The starting design is a 65-residue minibinder that lays two helices against molybdenum cofactor guanylyltransferase protein A from Campylobacter. All structures and binding effects here are computed, and none has been tested experimentally.

Target sequence: MQNALILAGGKSSRMGSDKTLLEFCSYPSITHFLYSRLSLHFSSIKVASKQDKFNPKLPLLIDEFSEFAPIYVVANLDKYYKDPVFIIAADTPFVEIDTIKELSKQKSQIAIASDDEFMHYLCGFYSPSVAKLARQMIKNGDLRLSNLAKICKFKSVKFQNTQQFFNINTKADYEKANI

Starting binder: MPLSPKAQRFLRGLYRAERRDLAAVRRKFRSGEITRAEKRELLALVRRSWRQIRQIVIDLARAAQ

The two are predicted to dock like this:
Amino acid sequence: MQNALILAGGKSSRMGSDKTLLEFCSYPSITHFLYSRLSLHFSSIKVASKQDKFNPKLPLLIDEFSEFAPIYVVANLDKYYKDPVFIIAADTPFVEIDTIKELSKQKSQIAIASDDEFMHYLCGFYSPSVAKLARQMIKNGDLRLSNLAKICKFKSVKFQNTQQFFNINTKADYEKANI
Amino acid sequence: MPLSPKAQRFLRGLYRAERRDLAAVRRKFRSGEITRAEKRELLALVRRSWRQIRQIVIDLARAAQ
Repeated sequence: MQNALILAGGKSSRMGSDKTLLEFCSYPSITHFLYSRLSLHFSSIKVASKQDKFNPKLPLLIDEFSEFAPIYVVANLDKYYKDPVFIIAADTPFVEIDTIKELSKQKSQIAIASDDEFMHYLCGFYSPSVAKLARQMIKNGDLRLSNLAKICKFKSVKFQNTQQFFNINTKADYEKANI
Repeated sequence: MPLSPKAQRFLRGLYRAERRDLAAVRRKFRSGEITRAEKRELLALVRRSWRQIRQIVIDLARAAQ
């Protein structure tokens, strides 16, 4: 698989109450863990972040606005990429590679994972061809990826292994996944 | 005290992820992308990391019971 982009704004950069899972792994952060996993399967991985905050350093794509809304990252894809990009939130470290591979086979401009409860817009492939549409939406004050999906060739693929979409932000989130 | 069925399914998902990551390291060696020494180091790192994550999950699952 060619391109992945980890979104490390907002939630993953918070000094939240409990990040103990991140510190007990052999990695400096959960973003480093997810980066190392994706590096086994992708030719190019970058981290979208407002600033260079990772030690050890990670390949950065600087985005001042990604913490505000993910559509700003999508709006710039055609500046950096010629091929579809797997976009994933840094707080989704357990994503299954087989899920990513299935999403990569979809013939669409946007292909995301879903389950019985949620559409996971930050677990999917985005074509650079949607960047212009995303810029038009931002100009019109609409920041919702769900609305971008309505005006693009869009596919959602349903998965039953929902543990892979668990977000690691706090100890409470972690306990929800383990009930 | 046994883990709940939900916790067991979560852990099976983590084992599945580990197996795929180990297979990817082996493919990189077969393709010549990494040396035998790098393969050994990466396999050890992947196994250690996933073991630590699974133990954290187990400990939290038991504390919630």

On the binder's first helix, Phe10 and Leu14 meet target Phe94, while Arg16, Arg20 and Asp21 form salt bridges with target Glu96, Asp98 and Arg37, respectively. Further along, binder Ala24, Val25 and Lys28 gather around target Leu40. The second helix runs from the target's Cys25 to Tyr27 loop, across Phe33 and Phe94, to Tyr174. Each candidate is compared with the working design, meaning the best one so far.

Changing leucine 45 to isoleucine would, on this prediction, make binding weaker. Leu45, on the second helix, rests against target Tyr27, which isoleucine only grazes. The two side chains are equally large, so branching closer to the backbone probably costs the reach needed here.

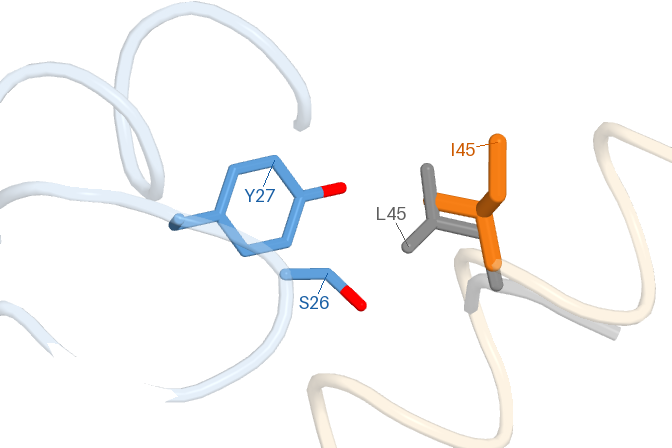
Leucine 45 to isoleucine beside target Ser26 and Tyr27, with the old side chain gray, the new one orange and target residues blue. These views use one predicted model apiece and draw its polar contacts as dashes; the description keeps to bonds found in a majority of the models.

The next candidate tries phenylalanine 10 to methionine, and modeled binding drops sharply. The ring sits among target Phe94, Gln163 and Phe166, whereas the variant finds no reliable placement. In this design, a flexible chain may be a poor substitute for a flat ring between aromatic neighbors.

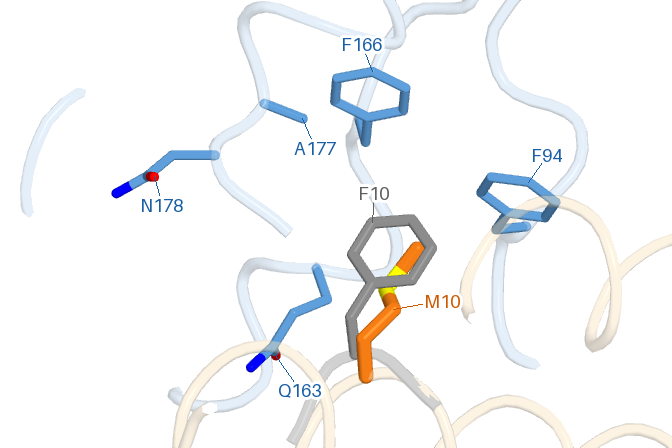
Phenylalanine 10 to methionine, with target Phe94, Gln163 and Phe166.

With leucine 60 changed to glutamine, the binder's hold is expected to stay about the same. Glutamine keeps leucine's contact with target Tyr174 and adds Glu175. This end of the second helix seems to accept a polar side chain, but the working design keeps leucine.

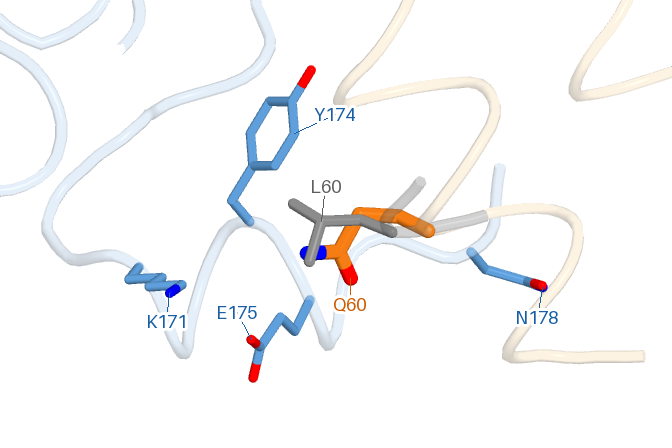
Leucine 60 to glutamine, near target Tyr174 and Glu175.

Phenylalanine 10 to tyrosine comes out as probably much looser than the working design in the prediction. Only a hydroxyl is added, yet the packing against target Phe94, Gln163 and Phe166 gives way to an uncertain binding mode. The hydroxyl may lack room or a hydrogen-bond partner.

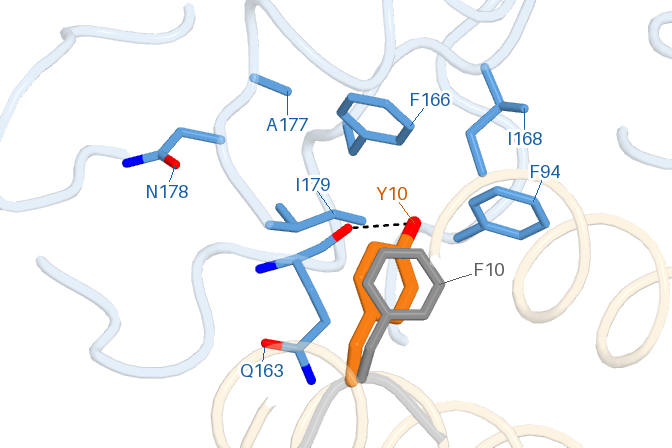
Phenylalanine 10 to tyrosine, among target Phe94, Gln163, Phe166 and Ile168.

By the same reckoning, lysine 28 to glutamine would make predicted binding far weaker. Lys28 lies against target Leu40, plausibly using the hydrocarbon stretch that glutamine shortens. The variant cannot be placed with confidence, and that contact alone does not explain so large a loss.

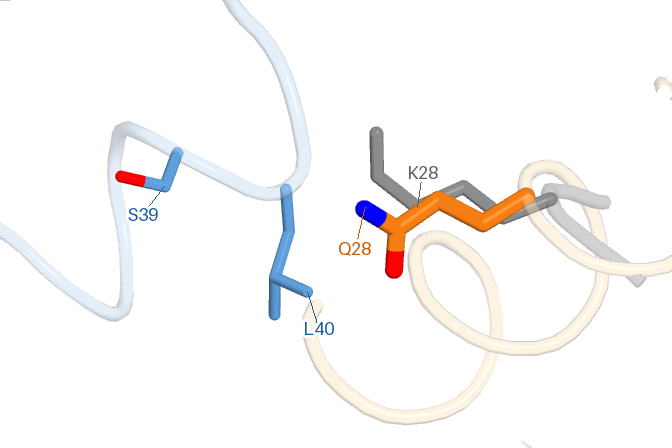
Lysine 28 to glutamine, overlaid on the earlier pose beside target Ser39 and Leu40.

Aspartate 21 to glutamate, arginine 48 to leucine and leucine 60 to glutamate are tried together, and computed binding falls steeply. In the working design, Asp21 pairs with target Arg37, touches Leu40 and hydrogen-bonds to His41. Binder Arg48 bonds to target Ser26, and binder Leu60 meets target Tyr174. A longer acid could upset the first network, and leucine cannot make arginine's side-chain bond, but without a dependable structure or separate tests the blame stays unassigned.

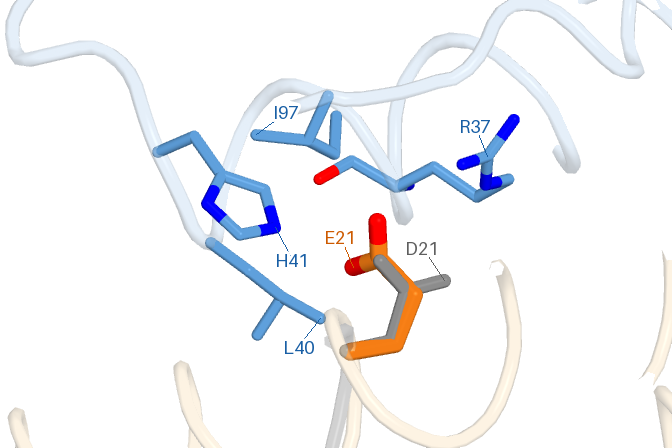
Aspartate 21 to glutamate, overlaid on the earlier pose with target Arg37, Leu40 and His41.

When lysine 6 to alanine, phenylalanine 10 to methionine and arginine 16 to alanine are all present, the predicted hold loosens greatly. No convincing complex emerges. The methionine is already costly alone in this background, so it is unclear what comes from removing binder Arg16's salt bridge to target Glu96, or binder Lys6's glancing contact with target Ala177.

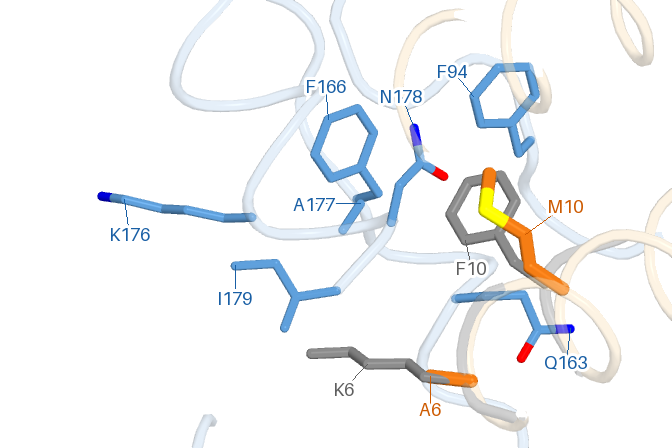
Phenylalanine 10 to methionine and lysine 6 to alanine, overlaid on the earlier pose near target Phe94, Phe166 and Ala177.

Glutamine 52 to methionine is flagged by the model as probably far looser than the working design. Gln52 leans on target Cys25 and hydrogen-bonds to both the backbone and side chain of Ser26. Methionine has similar length but no amide, which may be why the variant has no settled position.

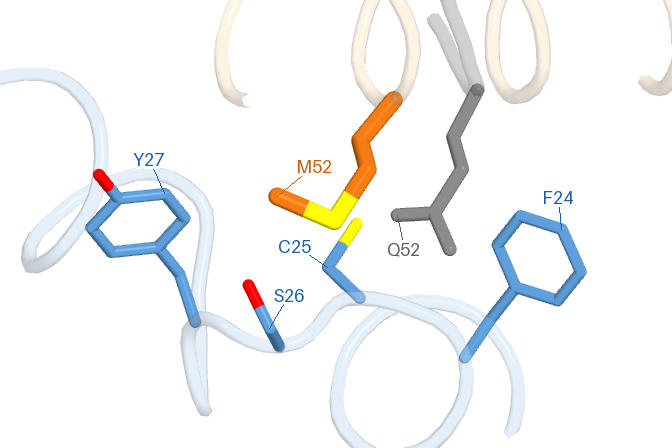
Glutamine 52 to methionine, along the target loop from Phe24 to Tyr27.

On this prediction, alanine 7 to histidine would make little difference to binding. Alanine just brushes target Ile179, and histidine finds no lasting partner, which suggests a position at the rim of the interface. Alanine stays.

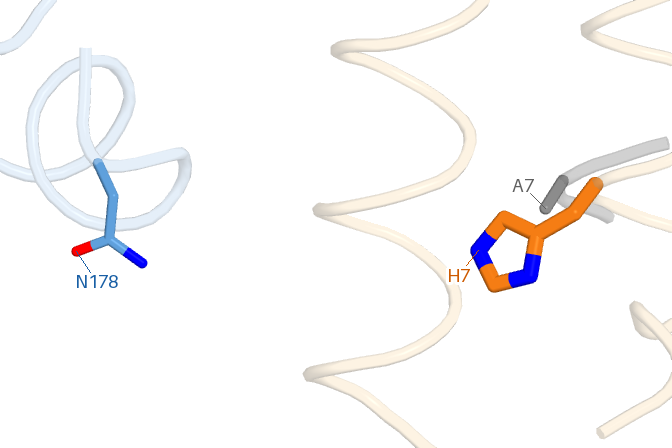
Alanine 7 to histidine, near target Asn178.

Another candidate tries lysine 6 to phenylalanine, phenylalanine 10 to leucine and arginine 20 to asparagine; binding drops, per the model. The new Phe6 reaches target Gln163, Phe166 and Ala177, while binder Leu10 keeps target Phe94 and Gln163 but loses Phe166. Binder Asn20 gives up the salt bridge and only skims target Asp98 and His41. The added ring apparently cannot cover the combined losses.

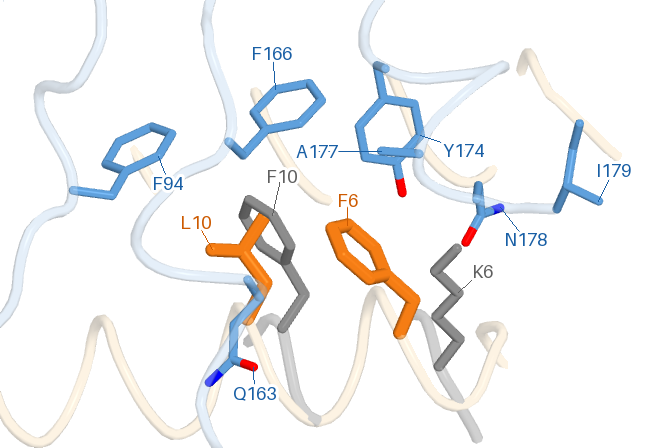
Phenylalanine 10 to leucine and lysine 6 to phenylalanine, with target Phe94, Gln163, Phe166 and Ala177.

With alanine 17 changed to asparagine, the hold is predicted to tighten. Alanine, midway along the first helix, scarcely reaches target Arg37. Asparagine fits against target Arg37 and Glu96 and hydrogen-bonds to the backbone of Phe94, so it likely fills a gap with a well-placed polar group. Binder Arg20 loses its packing against target Asp98 but keeps the salt bridge. This becomes the working design.

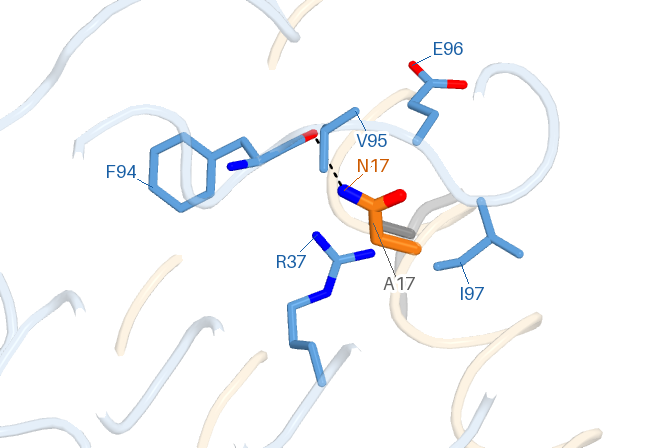
Alanine 17 to asparagine, with target Arg37, Phe94 and Glu96.

Tyrosine 15 to arginine, asparagine 17 to alanine and arginine 20 to glutamate together are probably indistinguishable from the working design in modeled binding. Position 15 has no stable contact either way, and the return to alanine removes the bond to target Phe94. Binder Glu20 trades arginine's salt bridge for hydrogen bonds to the backbone of target Ile97 and Asp98, while sitting near the negative charges of Glu96 and Asp98. Gains and losses may cancel, and none of these changes is kept.

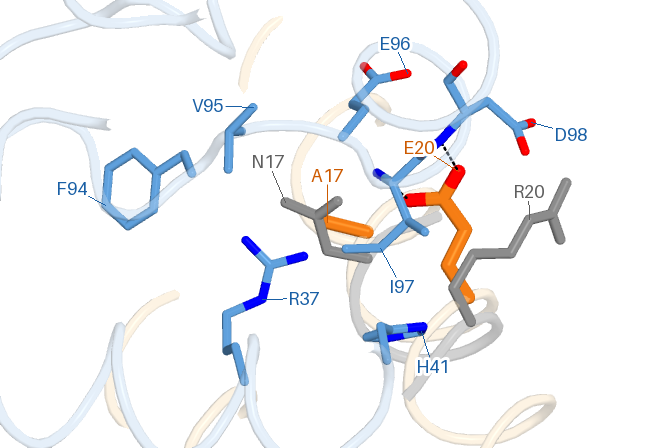
Arginine 20 to glutamate and asparagine 17 to alanine, with target Arg37 and Phe94 through Asp98.

Arginine 20 to glutamate on its own would make binding stronger, on this prediction. Both side chains touch target Ile97, but the salt bridge switches from target Asp98 to Lys101. The new pairing seems to outweigh having Asp98's like charge nearby. Glu20 joins Asn17 in the working design, and the result suggests that losing Asn17 masks this benefit in the previous candidate, although position 15 also differs there.

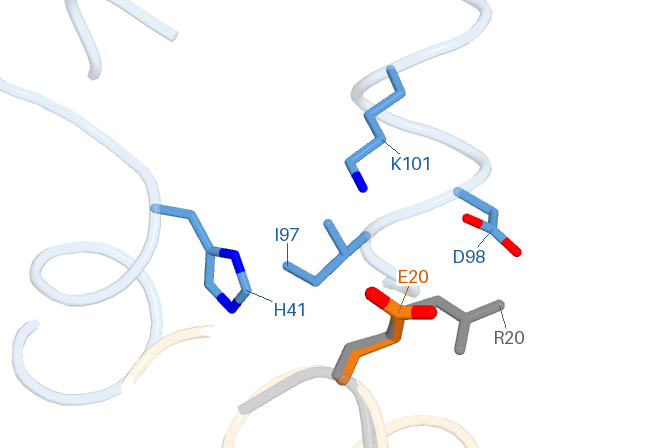
Arginine 20 to glutamate, with target Ile97, Asp98 and Lys101.

Next come phenylalanine 10 to methionine, tryptophan 50 to phenylalanine and isoleucine 53 to alanine, and computed binding holds about steady. Met10 keeps target Phe94, Gln163 and Phe166, losing only the contact the ring now makes with Ile179. Binder Phe50 retains target Phe33 and Arg37 but not Phe94, and binder Ala53 retains target Phe94 but not Cys25 or Phe33. Binder Ser49 picks up those last two, perhaps compensating.

So methionine at position 10 is tolerated here, despite its earlier cost. Asn17 and Glu20 may steady the binder enough to absorb it, or the accompanying changes may help. The working design stays as it is.

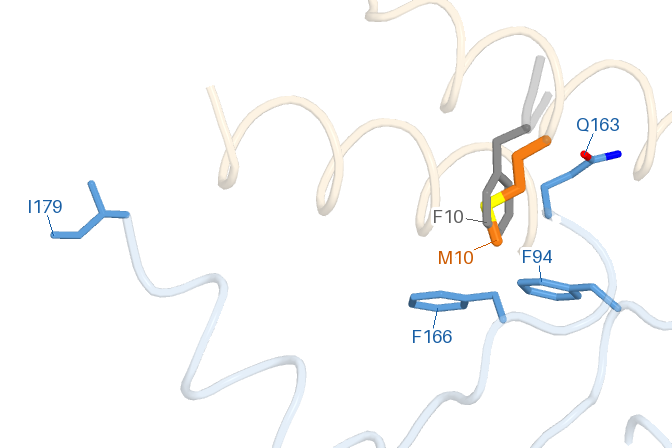
Phenylalanine 10 to methionine, with target Phe94, Gln163, Phe166 and Ile179.

Once alanine 24 is changed to leucine, the expected hold loosens drastically. Alanine's methyl group sits directly against target Leu40, and the leucine variant yields no trustworthy arrangement. The likely reading is that the first helix passes too close here for a larger side chain.

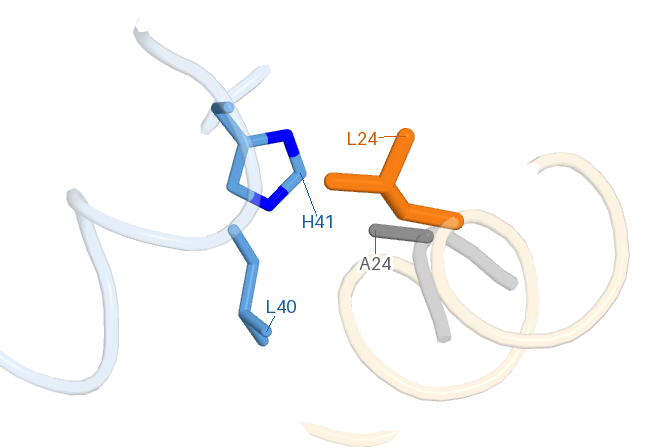
Alanine 24 to leucine, beside target Leu40 and His41.

Arginine 12 to alanine, isoleucine 53 to alanine and isoleucine 56 to phenylalanine are together flagged by the model as probably tighter than the working design. Ile56 by now only grazes target Cys25, whereas phenylalanine nestles among target Phe24, Phe94, Phe166, Ile168 and Ala177. Binder Ala53 again gives up target Cys25 and Phe33 while keeping Phe94, and position 12 makes no consistent contact before or after. Binder Leu45, Ser49 and Leu60 also gain packing against target Tyr27, Phe33 and Phe166, respectively.

A ring filling a hydrophobic hollow, possibly with room made by the smaller Ala53, is a plausible explanation, but no candidate isolates any of these changes. All three are kept.

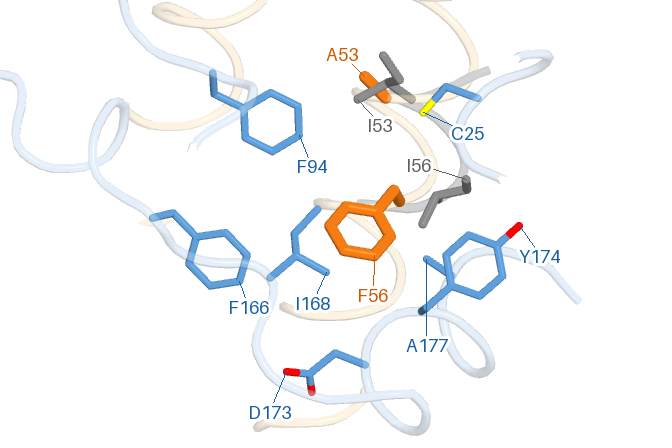
Isoleucine 56 to phenylalanine and isoleucine 53 to alanine, with target Cys25, Phe94, Phe166, Ile168 and Ala177.

That candidate is the best overall, with far better predicted binding than the start. It carries arginine 12 to alanine, alanine 17 to asparagine, arginine 20 to glutamate, isoleucine 53 to alanine and isoleucine 56 to phenylalanine.

Final binder: MPLSPKAQRFLAGLYRNEREDLAAVRRKFRSGEITRAEKRELLALVRRSWRQARQFVIDLARAAQ

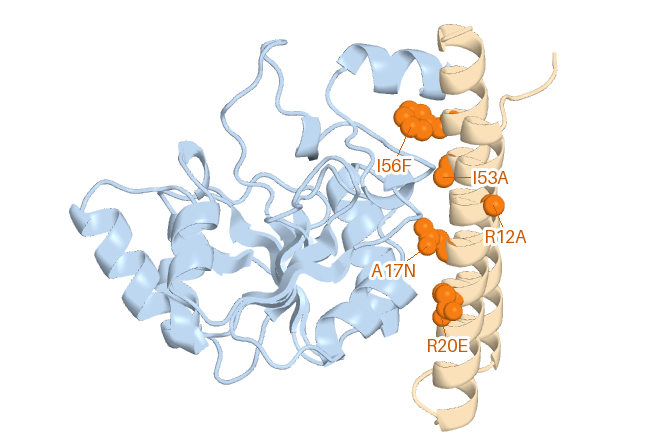
The final complex, with the target pale blue, the binder pale orange and side chains that differ from the start as orange spheres.

For this target, the predictions favor hydrophobic cover over its Phe33, Phe94 and Phe166, supplied by binder Phe10, Leu14 and Trp50 along with the combination of a small Ala53 and an aromatic Phe56. Around that core they favor specific polar partners: binder Asn17 for the backbone of target Phe94, Glu20 for target Lys101, and Gln52 for target Ser26. The salt bridges from binder Arg16 and Asp21 persist, though neither is tested alone. At the edges, the preference is for a small Ala24 and a long Lys28 against target Leu40, and for Leu45 against target Tyr27.

The predictions argue against bulk at binder position 24, glutamine at 28, isoleucine at 45, methionine at 52 and tyrosine at 10. Methionine at 10 depends on the rest of the design, so phenylalanine is the safer choice there.